# Shaping a nanobody against an Enterococcus faecalis mRNA interferase

The surface that this nanobody covers is a patch of strands bordered by loops, with aromatic rings, lysines and exposed backbone. It belongs to an mRNA interferase from Enterococcus faecalis.

Target sequence: MKNNEVDPKRGEIYFIDFGTLGFEGSEQGGTRPGLILQNDLGNHFSDTTMVALISKSTRKNFPTQMLLDHKKYPFIKERSTIMLEQIRTISQTRLTGKLGSLLGDEMLEVEQKLKISFGMR

Starting nanobody: QVQLQESGGGLVQAGGSLRLSCAASGSVTSINPMGWYRQAPGKQREFVAISHGDDTNYAGSVKGRFTISRDNAKNTVYLQMNSLEPEDTAVYYCNVNIGSREYWGQGTQVTVSA

Predicted structure:
Amino acid sequence: MKNNEVDPKRGEIYFIDFGTLGFEGSEQGGTRPGLILQNDLGNHFSDTTMVALISKSTRKNFPTQMLLDHKKYPFIKERSTIMLEQIRTISQTRLTGKLGSLLGDEMLEVEQKLKISFGMR
Amino acid sequence: QVQLQESGGGLVQAGGSLRLSCAASGSVTSINPMGWYRQAPGKQREFVAISHGDDTNYAGSVKGRFTISRDNAKNTVYLQMNSLEPEDTAVYYCNVNIGSREYWGQGTQVTVSA
């Protein structure tokens, strides 16, 4: 049974509350943005979703990472990167607020990088 | 149910300062993104600043001049606007997003004269 106050769609970007419970290390815990990767049937019928973390990037050359254009998404920090090798399944209750959505052509690039992350042809 | 009320707009000369306030009624916490957008006549609404948890971010056009801050005890977000330029003239809207729901204030007019 799903909470009707949260209805994430694939390609949307949310702030996500990871809290401190069950997470360790400097890059875990607190709140950070993430990209919804799960298909919308899964998003609708499940209590969980799958997200890629968005973090500050020091390089743009990793094949599993996609640089976000700050001019298109100014609510995301400059030099932010979608980390398609850092995928999490999370409870949808951790989605604290929608920030925006990627455009369709950008989701095509996400899909190519997901194939790399999962070893798919 | 959340309602947002902006205040602090007005007329100011270029180079001046204003501080906007947005008080939220209802259940809003520090983990819900709150921010400011603006809309000049004939233009689309554009992002200005956002506060979420311990993090803030700004549109490039206002970075270094505007500062967002938040008082969680009062459920209020502020926008300190310094070094105002005529191009900052717009209606400024407060926003909070809770889950997939968006809540917006009525807006407050900021007019910067040359």

Residues are numbered sequentially along each chain, not by an antibody scheme. Every structure and outcome here is computed, and none is measured in an assay. Each round tests one mutation on the parent, the best design so far.

## CDR3 and the target's strand edge

Round 1. Is Ile98Asn predicted to be good or bad for binding?

Result: Bad, by a large margin. The binder's Ile98 only grazes the target's Glu5 and Thr96, yet with asparagine there is no reliable pose. Such light contacts do not explain the loss. The hydrophobic side chain may instead support the shape of CDR3, so that its neighbours can reach the target.

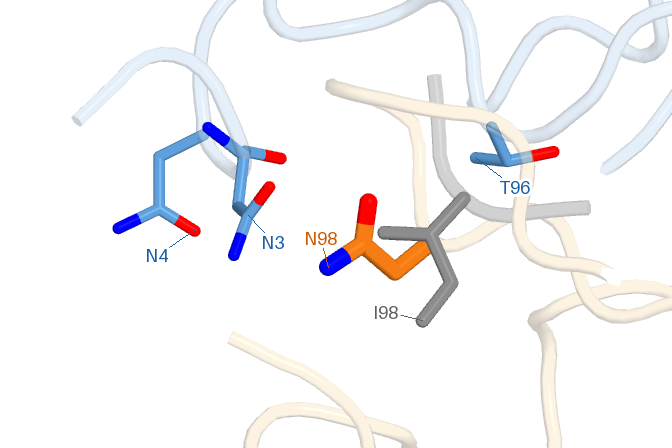
Ile98Asn near the target's Asn3, Asn4 and Thr96, with the old side chain gray, the new one orange and target residues blue. Dashes in these pictures mark polar contacts in a single prediction; the discussion ignores those that don't recur across predictions.

Round 2. Should Ser100Tyr go forward in affinity maturation?

Result: No; it is predicted to undermine binding severely. The binder's Ser100 hydrogen-bonds to the target's Tyr14 and Asp7 backbone, and pairs its own backbone with that of Glu5. The tyrosine variant finds no dependable placement. Its ring and distant hydroxyl may together be a poor fit here.

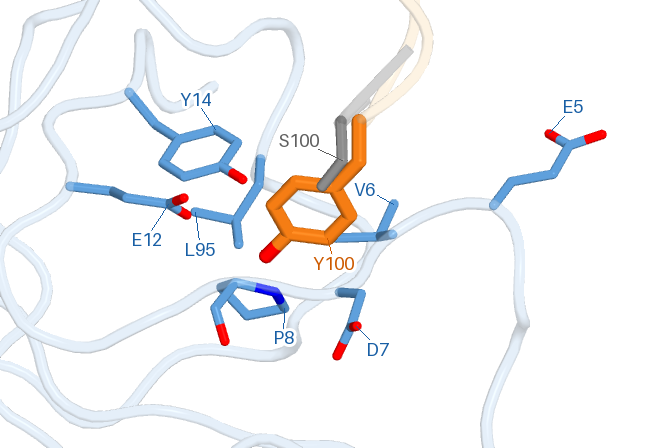
Ser100Tyr overlaid on the parent's pose, beside the target's Glu5, Asp7 and Tyr14.

Round 3. Is the Arg101Tyr variant expected to lose affinity for the target?

Result: No, it gains predicted affinity and becomes the parent. The binder's Arg101 hardly reaches the target's Glu5, despite their opposite charges. Tyrosine packs against Glu5 and hydrogen-bonds to the target's Asn4 backbone. A flat, fairly rigid ring probably settles on this loop more readily than a flexible arginine.

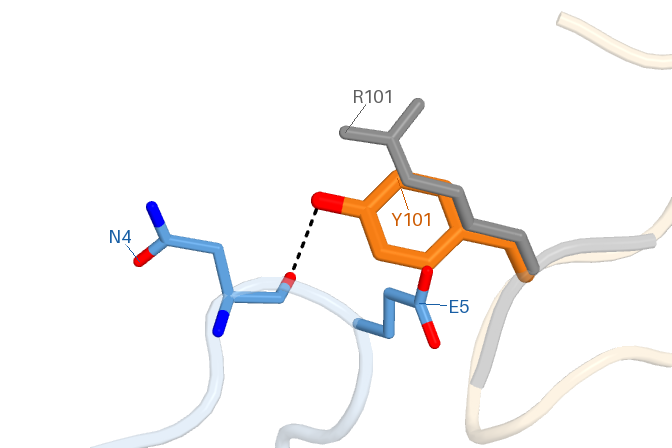
Arg101Tyr beside the target's Asn4 and Glu5.

Round 4. Does Asn97Asp reduce modelled binding?

Result: Yes, drastically. The binder's Asn97 rests on the target's Gly97 and hydrogen-bonds to its Lys98 backbone, while the aspartate variant has no trustworthy pose. Aspartate has nearly the same shape, but it is charged and its side chain cannot donate a hydrogen bond. This strand edge appears to need the neutral amide.

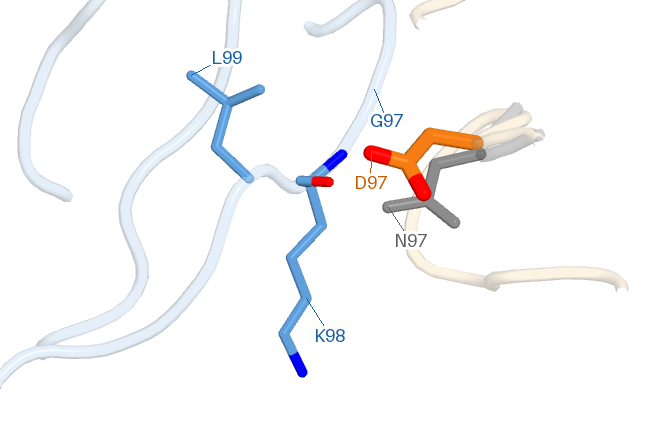
Asn97Asp overlaid on the parent's pose, beside the target's Gly97, Lys98 and Leu99.

## The loops around Phe15, Lys77 and Thr96 of the target

Round 5. Does Gly53Ala make the nanobody a better binder?

Result: No, it is predicted to be about the same, and the parent stays. In CDR2, Gly53 brushes the target's Phe15 and Thr31, while alanine brushes only Thr31. The binder's Ile50 also stops packing against the target's Phe75. The added methyl seems to fit without contributing much.

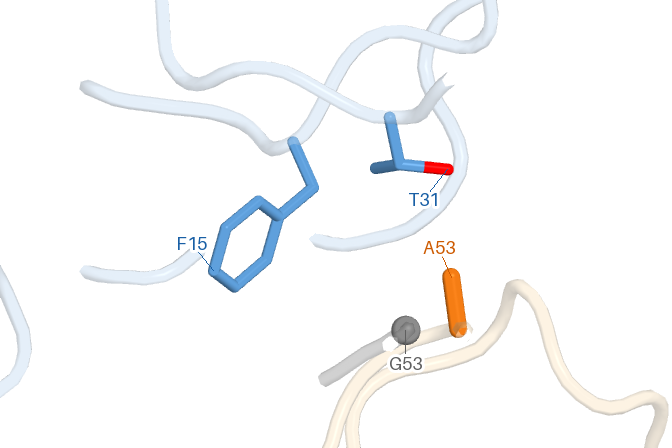
Gly53Ala near the target's Phe15 and Thr31.

Round 6. Is Gly99Gln good or bad for computed binding?

Result: Very bad. The binder's Gly99, in CDR3, forms backbone-to-backbone hydrogen bonds with the target's Thr96 and Lys98. With glutamine, no convincing complex emerges. Backbone pairing brings two chains close together, and a side chain this long probably lacks room.

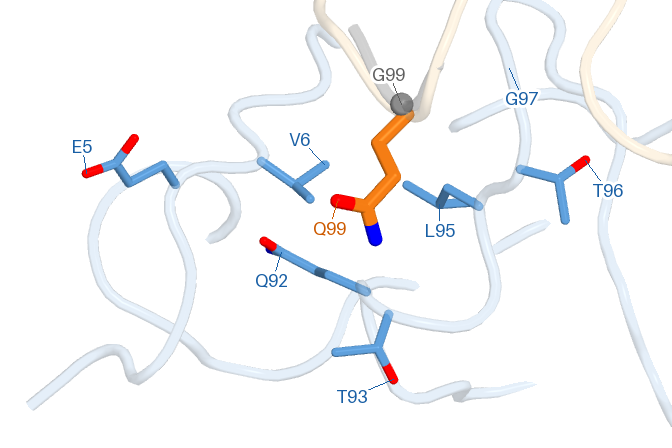
Gly99Gln among the target's Val6, Leu95, Thr96 and Gly97.

Round 7. Does Asp55Glu deserve a place in the design?

Result: It is optional; predicted binding seems unaffected, and the parent keeps aspartate. At this CDR2 position, both acids lie against the target's Lys77 and form a salt bridge with it. A flexible lysine can presumably adjust to a partner that is one carbon longer.

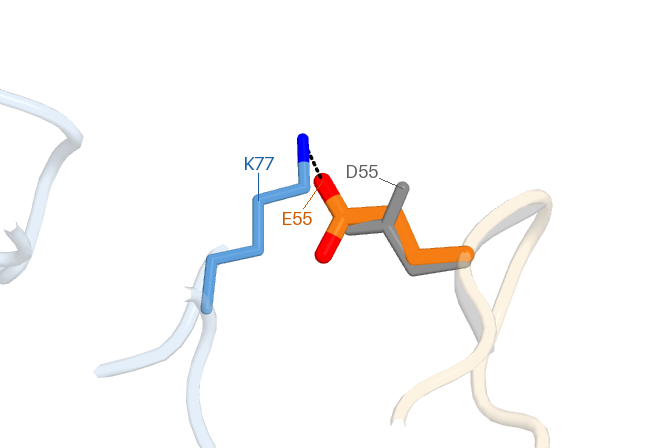
Asp55Glu beside the target's Lys77.

Round 8. Does the Pro33Ala variant lose affinity?

Result: Yes, much of its predicted affinity is lost. The binder's Pro33, in CDR1, packs against the target's Phe15, Gly97 and Leu99, and the alanine variant cannot be placed with confidence. Proline offers a nonpolar ring and restricts the backbone. Alanine gives up both, and either could matter.

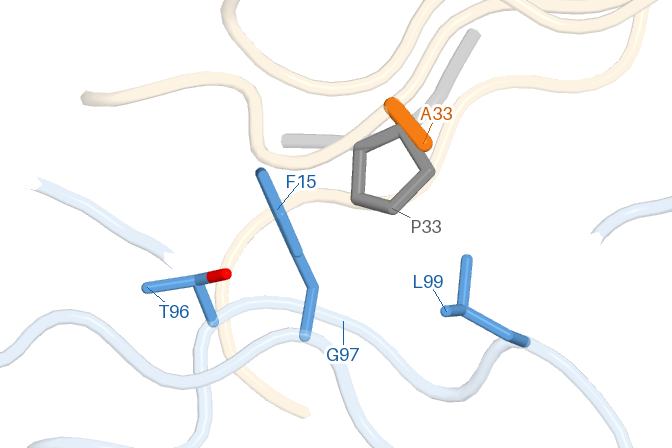
Pro33Ala overlaid on the parent's pose, near the target's Phe15, Gly97 and Leu99.

## CDR2 and the surface beneath it

Round 9. Does Ile50Trp reduce binding in the prediction?

Result: No, it increases predicted binding, and the mutation is kept. The binder's Ile50 packs against the target's Phe75. Tryptophan instead reaches the target's Phe15 and Leu99 and hydrogen-bonds to the Phe75 backbone. Its indole combines a broad nonpolar face with an NH donor, which probably suits a hydrophobic patch edged by backbone.

The surrounding interface shifts too. The binder's His52 and Ser100 gain packing against the target's Thr31 and Tyr14, respectively, and its Glu102 forms a salt bridge with the target's Lys98. Meanwhile the binder's Ile31, Pro33 and Asn57 lose their respective packing against the target's Asp17, Leu99 and Phe75.

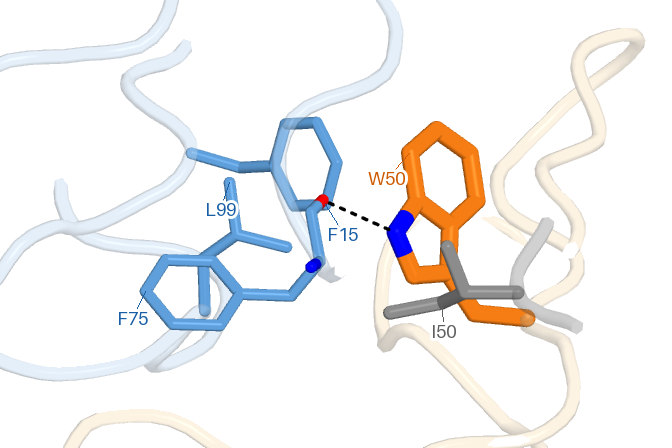
Ile50Trp among the target's Phe15, Phe75 and Leu99.

Round 10. Does Asn57Asp make this a better binder?

Result: No, a far worse one by prediction. The binder's Asn57 hydrogen-bonds to the backbone of the target's Pro74 and Phe75 and lies against Lys77. With aspartate, the pose becomes uncertain. A nearby lysine might seem to invite an acid, but backbone carbonyls need a donor, and losing the amide NH2 is the likely problem.

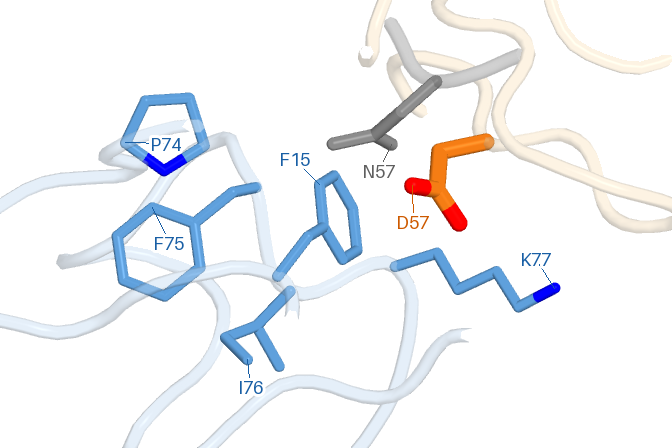
Asn57Asp beside the target's Pro74, Phe75 and Lys77.

Round 11. Good or bad for predicted binding: Asp55Tyr?

Result: Bad, and markedly so. Tyrosine packs against the target's Phe15, Pro33 and Lys77, but it cannot keep aspartate's salt bridge to Lys77. The binder also loses the Thr56 backbone hydrogen bond to that lysine, the Glu102 salt bridge to the target's Lys98, and the packing of Ser100 on the target's Tyr14.

In exchange, the binder's Trp50 packs against the target's Phe75, and Ser100 hydrogen-bonds to Tyr14. These additions apparently cannot make up for the lost charge pairs.

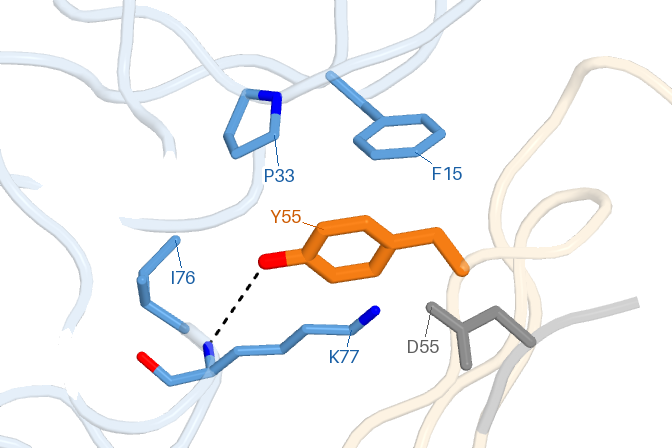
Asp55Tyr near the target's Phe15, Pro33 and Lys77.

Round 12. Should Gly53Gln be carried forward?

Result: Yes; it seems to boost modelled binding, and this variant becomes the parent. The binder's Gly53 has no consistent contact with the target at this stage, and glutamine only skims the target's Gly29 and Thr31. That does little to explain the gain. Replacing a flexible glycine might steady CDR2, but alanine brought no benefit in an earlier parent, so that is unlikely to be the whole reason.

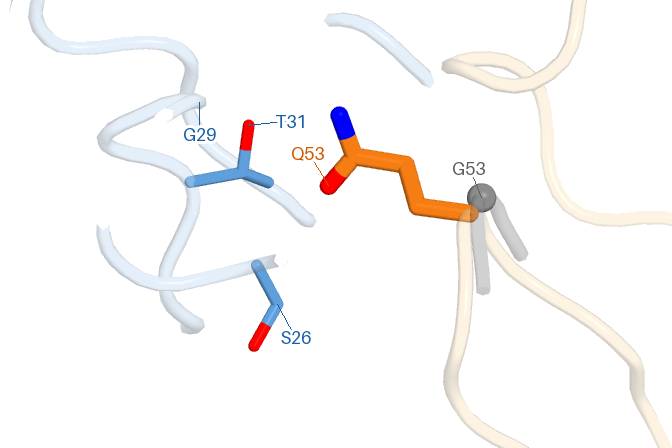
Gly53Gln near the target's Ser26, Gly29 and Thr31.

Round 13. Is the Asp55Asn variant predicted to lose affinity?

Result: Yes, a great deal. The binder's Asp55 packs against the target's Lys77 and forms a salt bridge with it, whereas asparagine makes only glancing contact. This mutation preserves size while removing charge. Since glutamate is tolerated and both neutral replacements fare badly, negative charge appears to be what this position supplies.

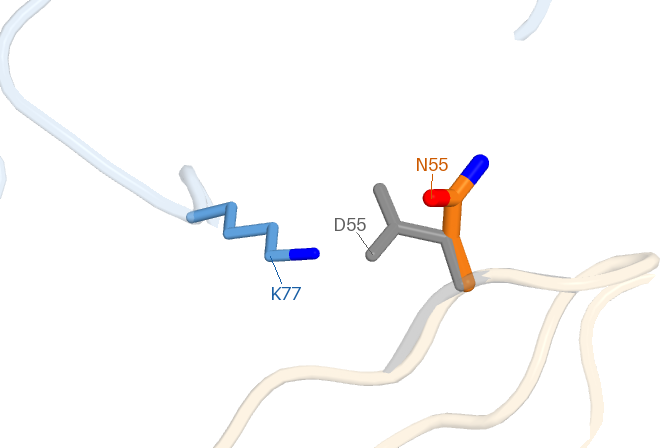
Asp55Asn beside the target's Lys77.

## Binder loops facing Tyr14, Thr31 and Thr96 of the target

Round 14. Does Gly99Ser reduce computed binding?

Result: No, predicted binding holds about level, and the parent keeps glycine. Serine preserves the backbone pairing with the target's Thr96 and Lys98, touches its Val6 and hydrogen-bonds to its Leu95 backbone. The binder's Tyr101 also gains a hydrogen bond to the target's Glu5 backbone. These extras bring no clear advantage, but the contrast with glutamine suggests there is room for a small side chain only.

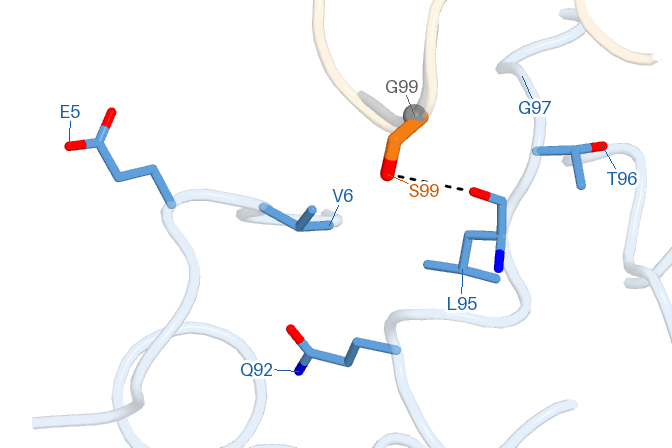
Gly99Ser among the target's Val6, Leu95, Thr96 and Gly97.

Round 15. Does Gln53Leu make the nanobody a better binder?

Result: Yes, according to the prediction, and leucine passes into the parent. Glutamine lightly touches the target's Gly29 and Thr31, and leucine just grazes Thr31, so contacts again leave the gain unexplained. Across the variants at this position, longer side chains do better than glycine or alanine, and a polar tip seems unnecessary.

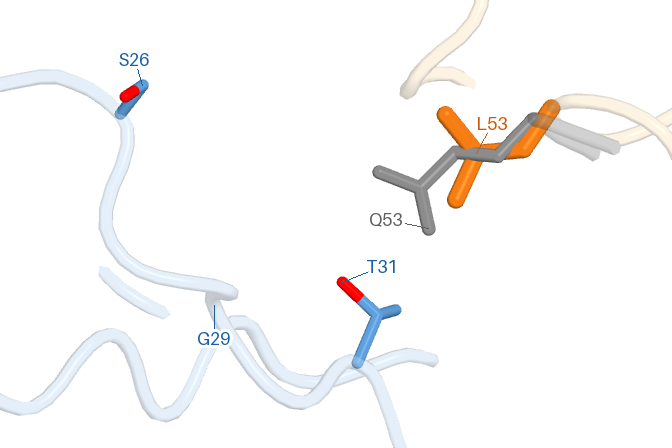
Gln53Leu near the target's Ser26, Gly29 and Thr31.

Round 16. Is Ser100Asp expected to be good or bad for binding?

Result: Very bad. In this parent, the binder's Ser100 hydrogen-bonds to the target's Val6 backbone and packs against Asp7, Pro8 and Tyr14. The variant adopts a different pose, with aspartate forming a salt bridge to the target's Arg32 and hydrogen bonds to its Ser55 and Lys56 backbone. An acid near the target's Asp7 may disfavor the original arrangement. New contacts are not progress in themselves when the binder has to move to make them.

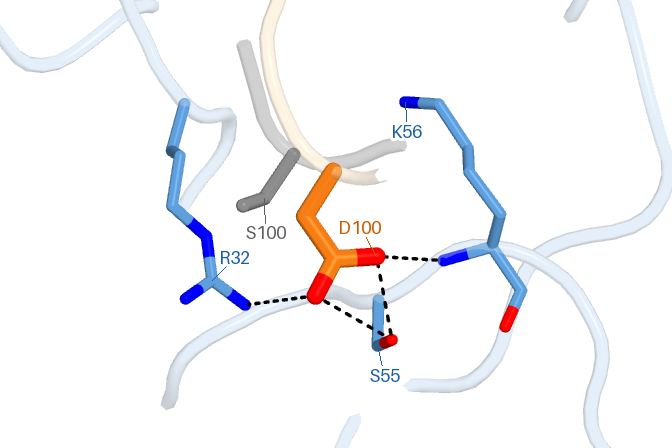
Ser100Asp with the two designs overlaid, beside the target's Arg32, Ser55 and Lys56.

Round 17. Should Ser100Phe join the design?

Result: It is optional; modelled binding is about unchanged, and serine stays. Phenylalanine gives up the hydrogen bond to the target's Val6 backbone but packs against Val6, Asp7, Pro8 and Tyr14, plausibly an even trade. Bulk alone therefore seems not to explain the poor showing of tyrosine. Its extra hydroxyl may be responsible, although it was tested in a different parent.

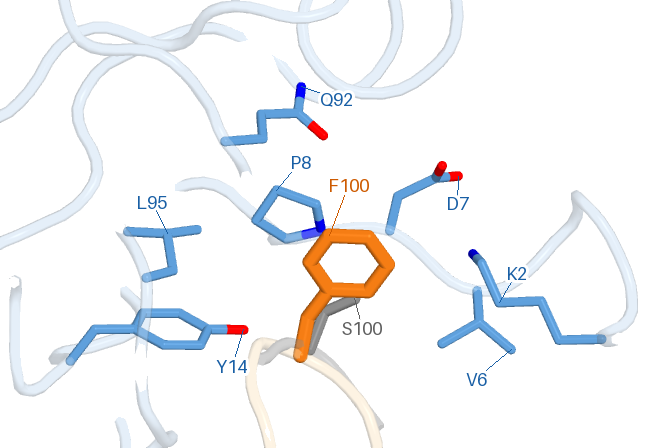
Ser100Phe among the target's Val6, Asp7, Pro8 and Tyr14.

Round 18. Does the Ile31Val variant lose affinity for the target?

Result: Yes, predicted affinity falls sharply, and the parent stays. The binder's Ile31, in CDR1, packs against the target's Thr96 and hydrogen-bonds to it through its own backbone. Valine, one carbon smaller, keeps only a faint contact. The extra carbon may help seat the loop where that bond can form.

Elsewhere, the binder's Ser100 trades its hydrogen bond from the target's Val6 backbone to that of Asp7 and loses packing on Pro8. The binder's Trp50 and Glu102 gain packing on the target's Phe75 and Lys98, evidently without compensating.

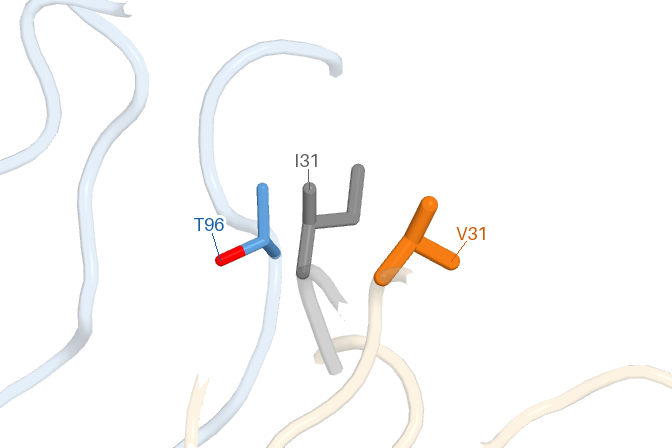
Ile31Val beside the target's Thr96.

## The whole interface

The best design is the parent from round 15, carrying Ile50Trp, Gly53Leu (by way of glutamine) and Arg101Tyr. It is predicted to bind far better than the starting nanobody, with a confidently modelled interface.

Final nanobody: QVQLQESGGGLVQAGGSLRLSCAASGSVTSINPMGWYRQAPGKQREFVAWSHLDDTNYAGSVKGRFTISRDNAKNTVYLQMNSLEPEDTAVYYCNVNIGSYEYWGQGTQVTVSA

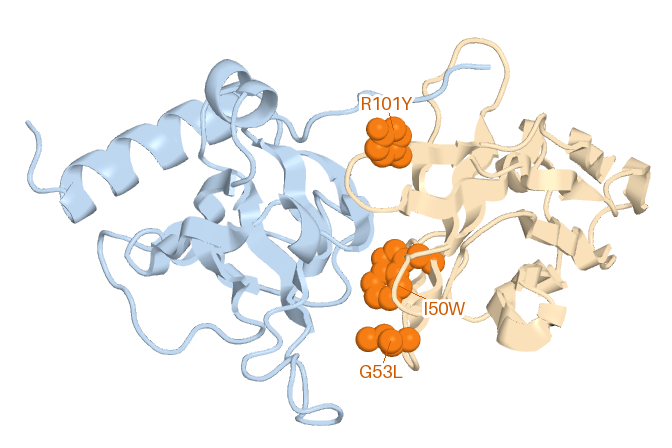
The final complex, with the target pale blue, the binder pale orange and side chains that differ from the start as orange spheres.

Along the target's strand from Thr96 to Lys98, the predictions favor close hydrogen bonding. The binder needs the amide of Asn97, glycine or serine at 99, and the full side chain of Ile31, with Ile98 perhaps supporting CDR3. Its Asn32 also bonds to this strand, and its Glu102 pairs with the target's Lys98, though neither is tested.

Over the target's Phe15 and Leu99, the predictions favor nonpolar rings, with the binder's Pro33 on Phe15 and Trp50 spanning both. The target's loop from Pro74 to Lys77 calls for an amide at binder position 57 and an acid at 55. Near the target's N-terminus, serine or phenylalanine suits binder position 100, and tyrosine suits 101, where it ends up against the target's Val6. Leucine is favored at binder position 53, for reasons that remain unclear.

The predictions advise against turning the binder's Asn57 or Asn97 into acids, neutralizing Asp55, placing a long side chain at 99, or putting aspartate or tyrosine at 100. They also favor leaving its Ile31, Pro33 and Ile98 intact, since even a modest change at each carries a large predicted cost.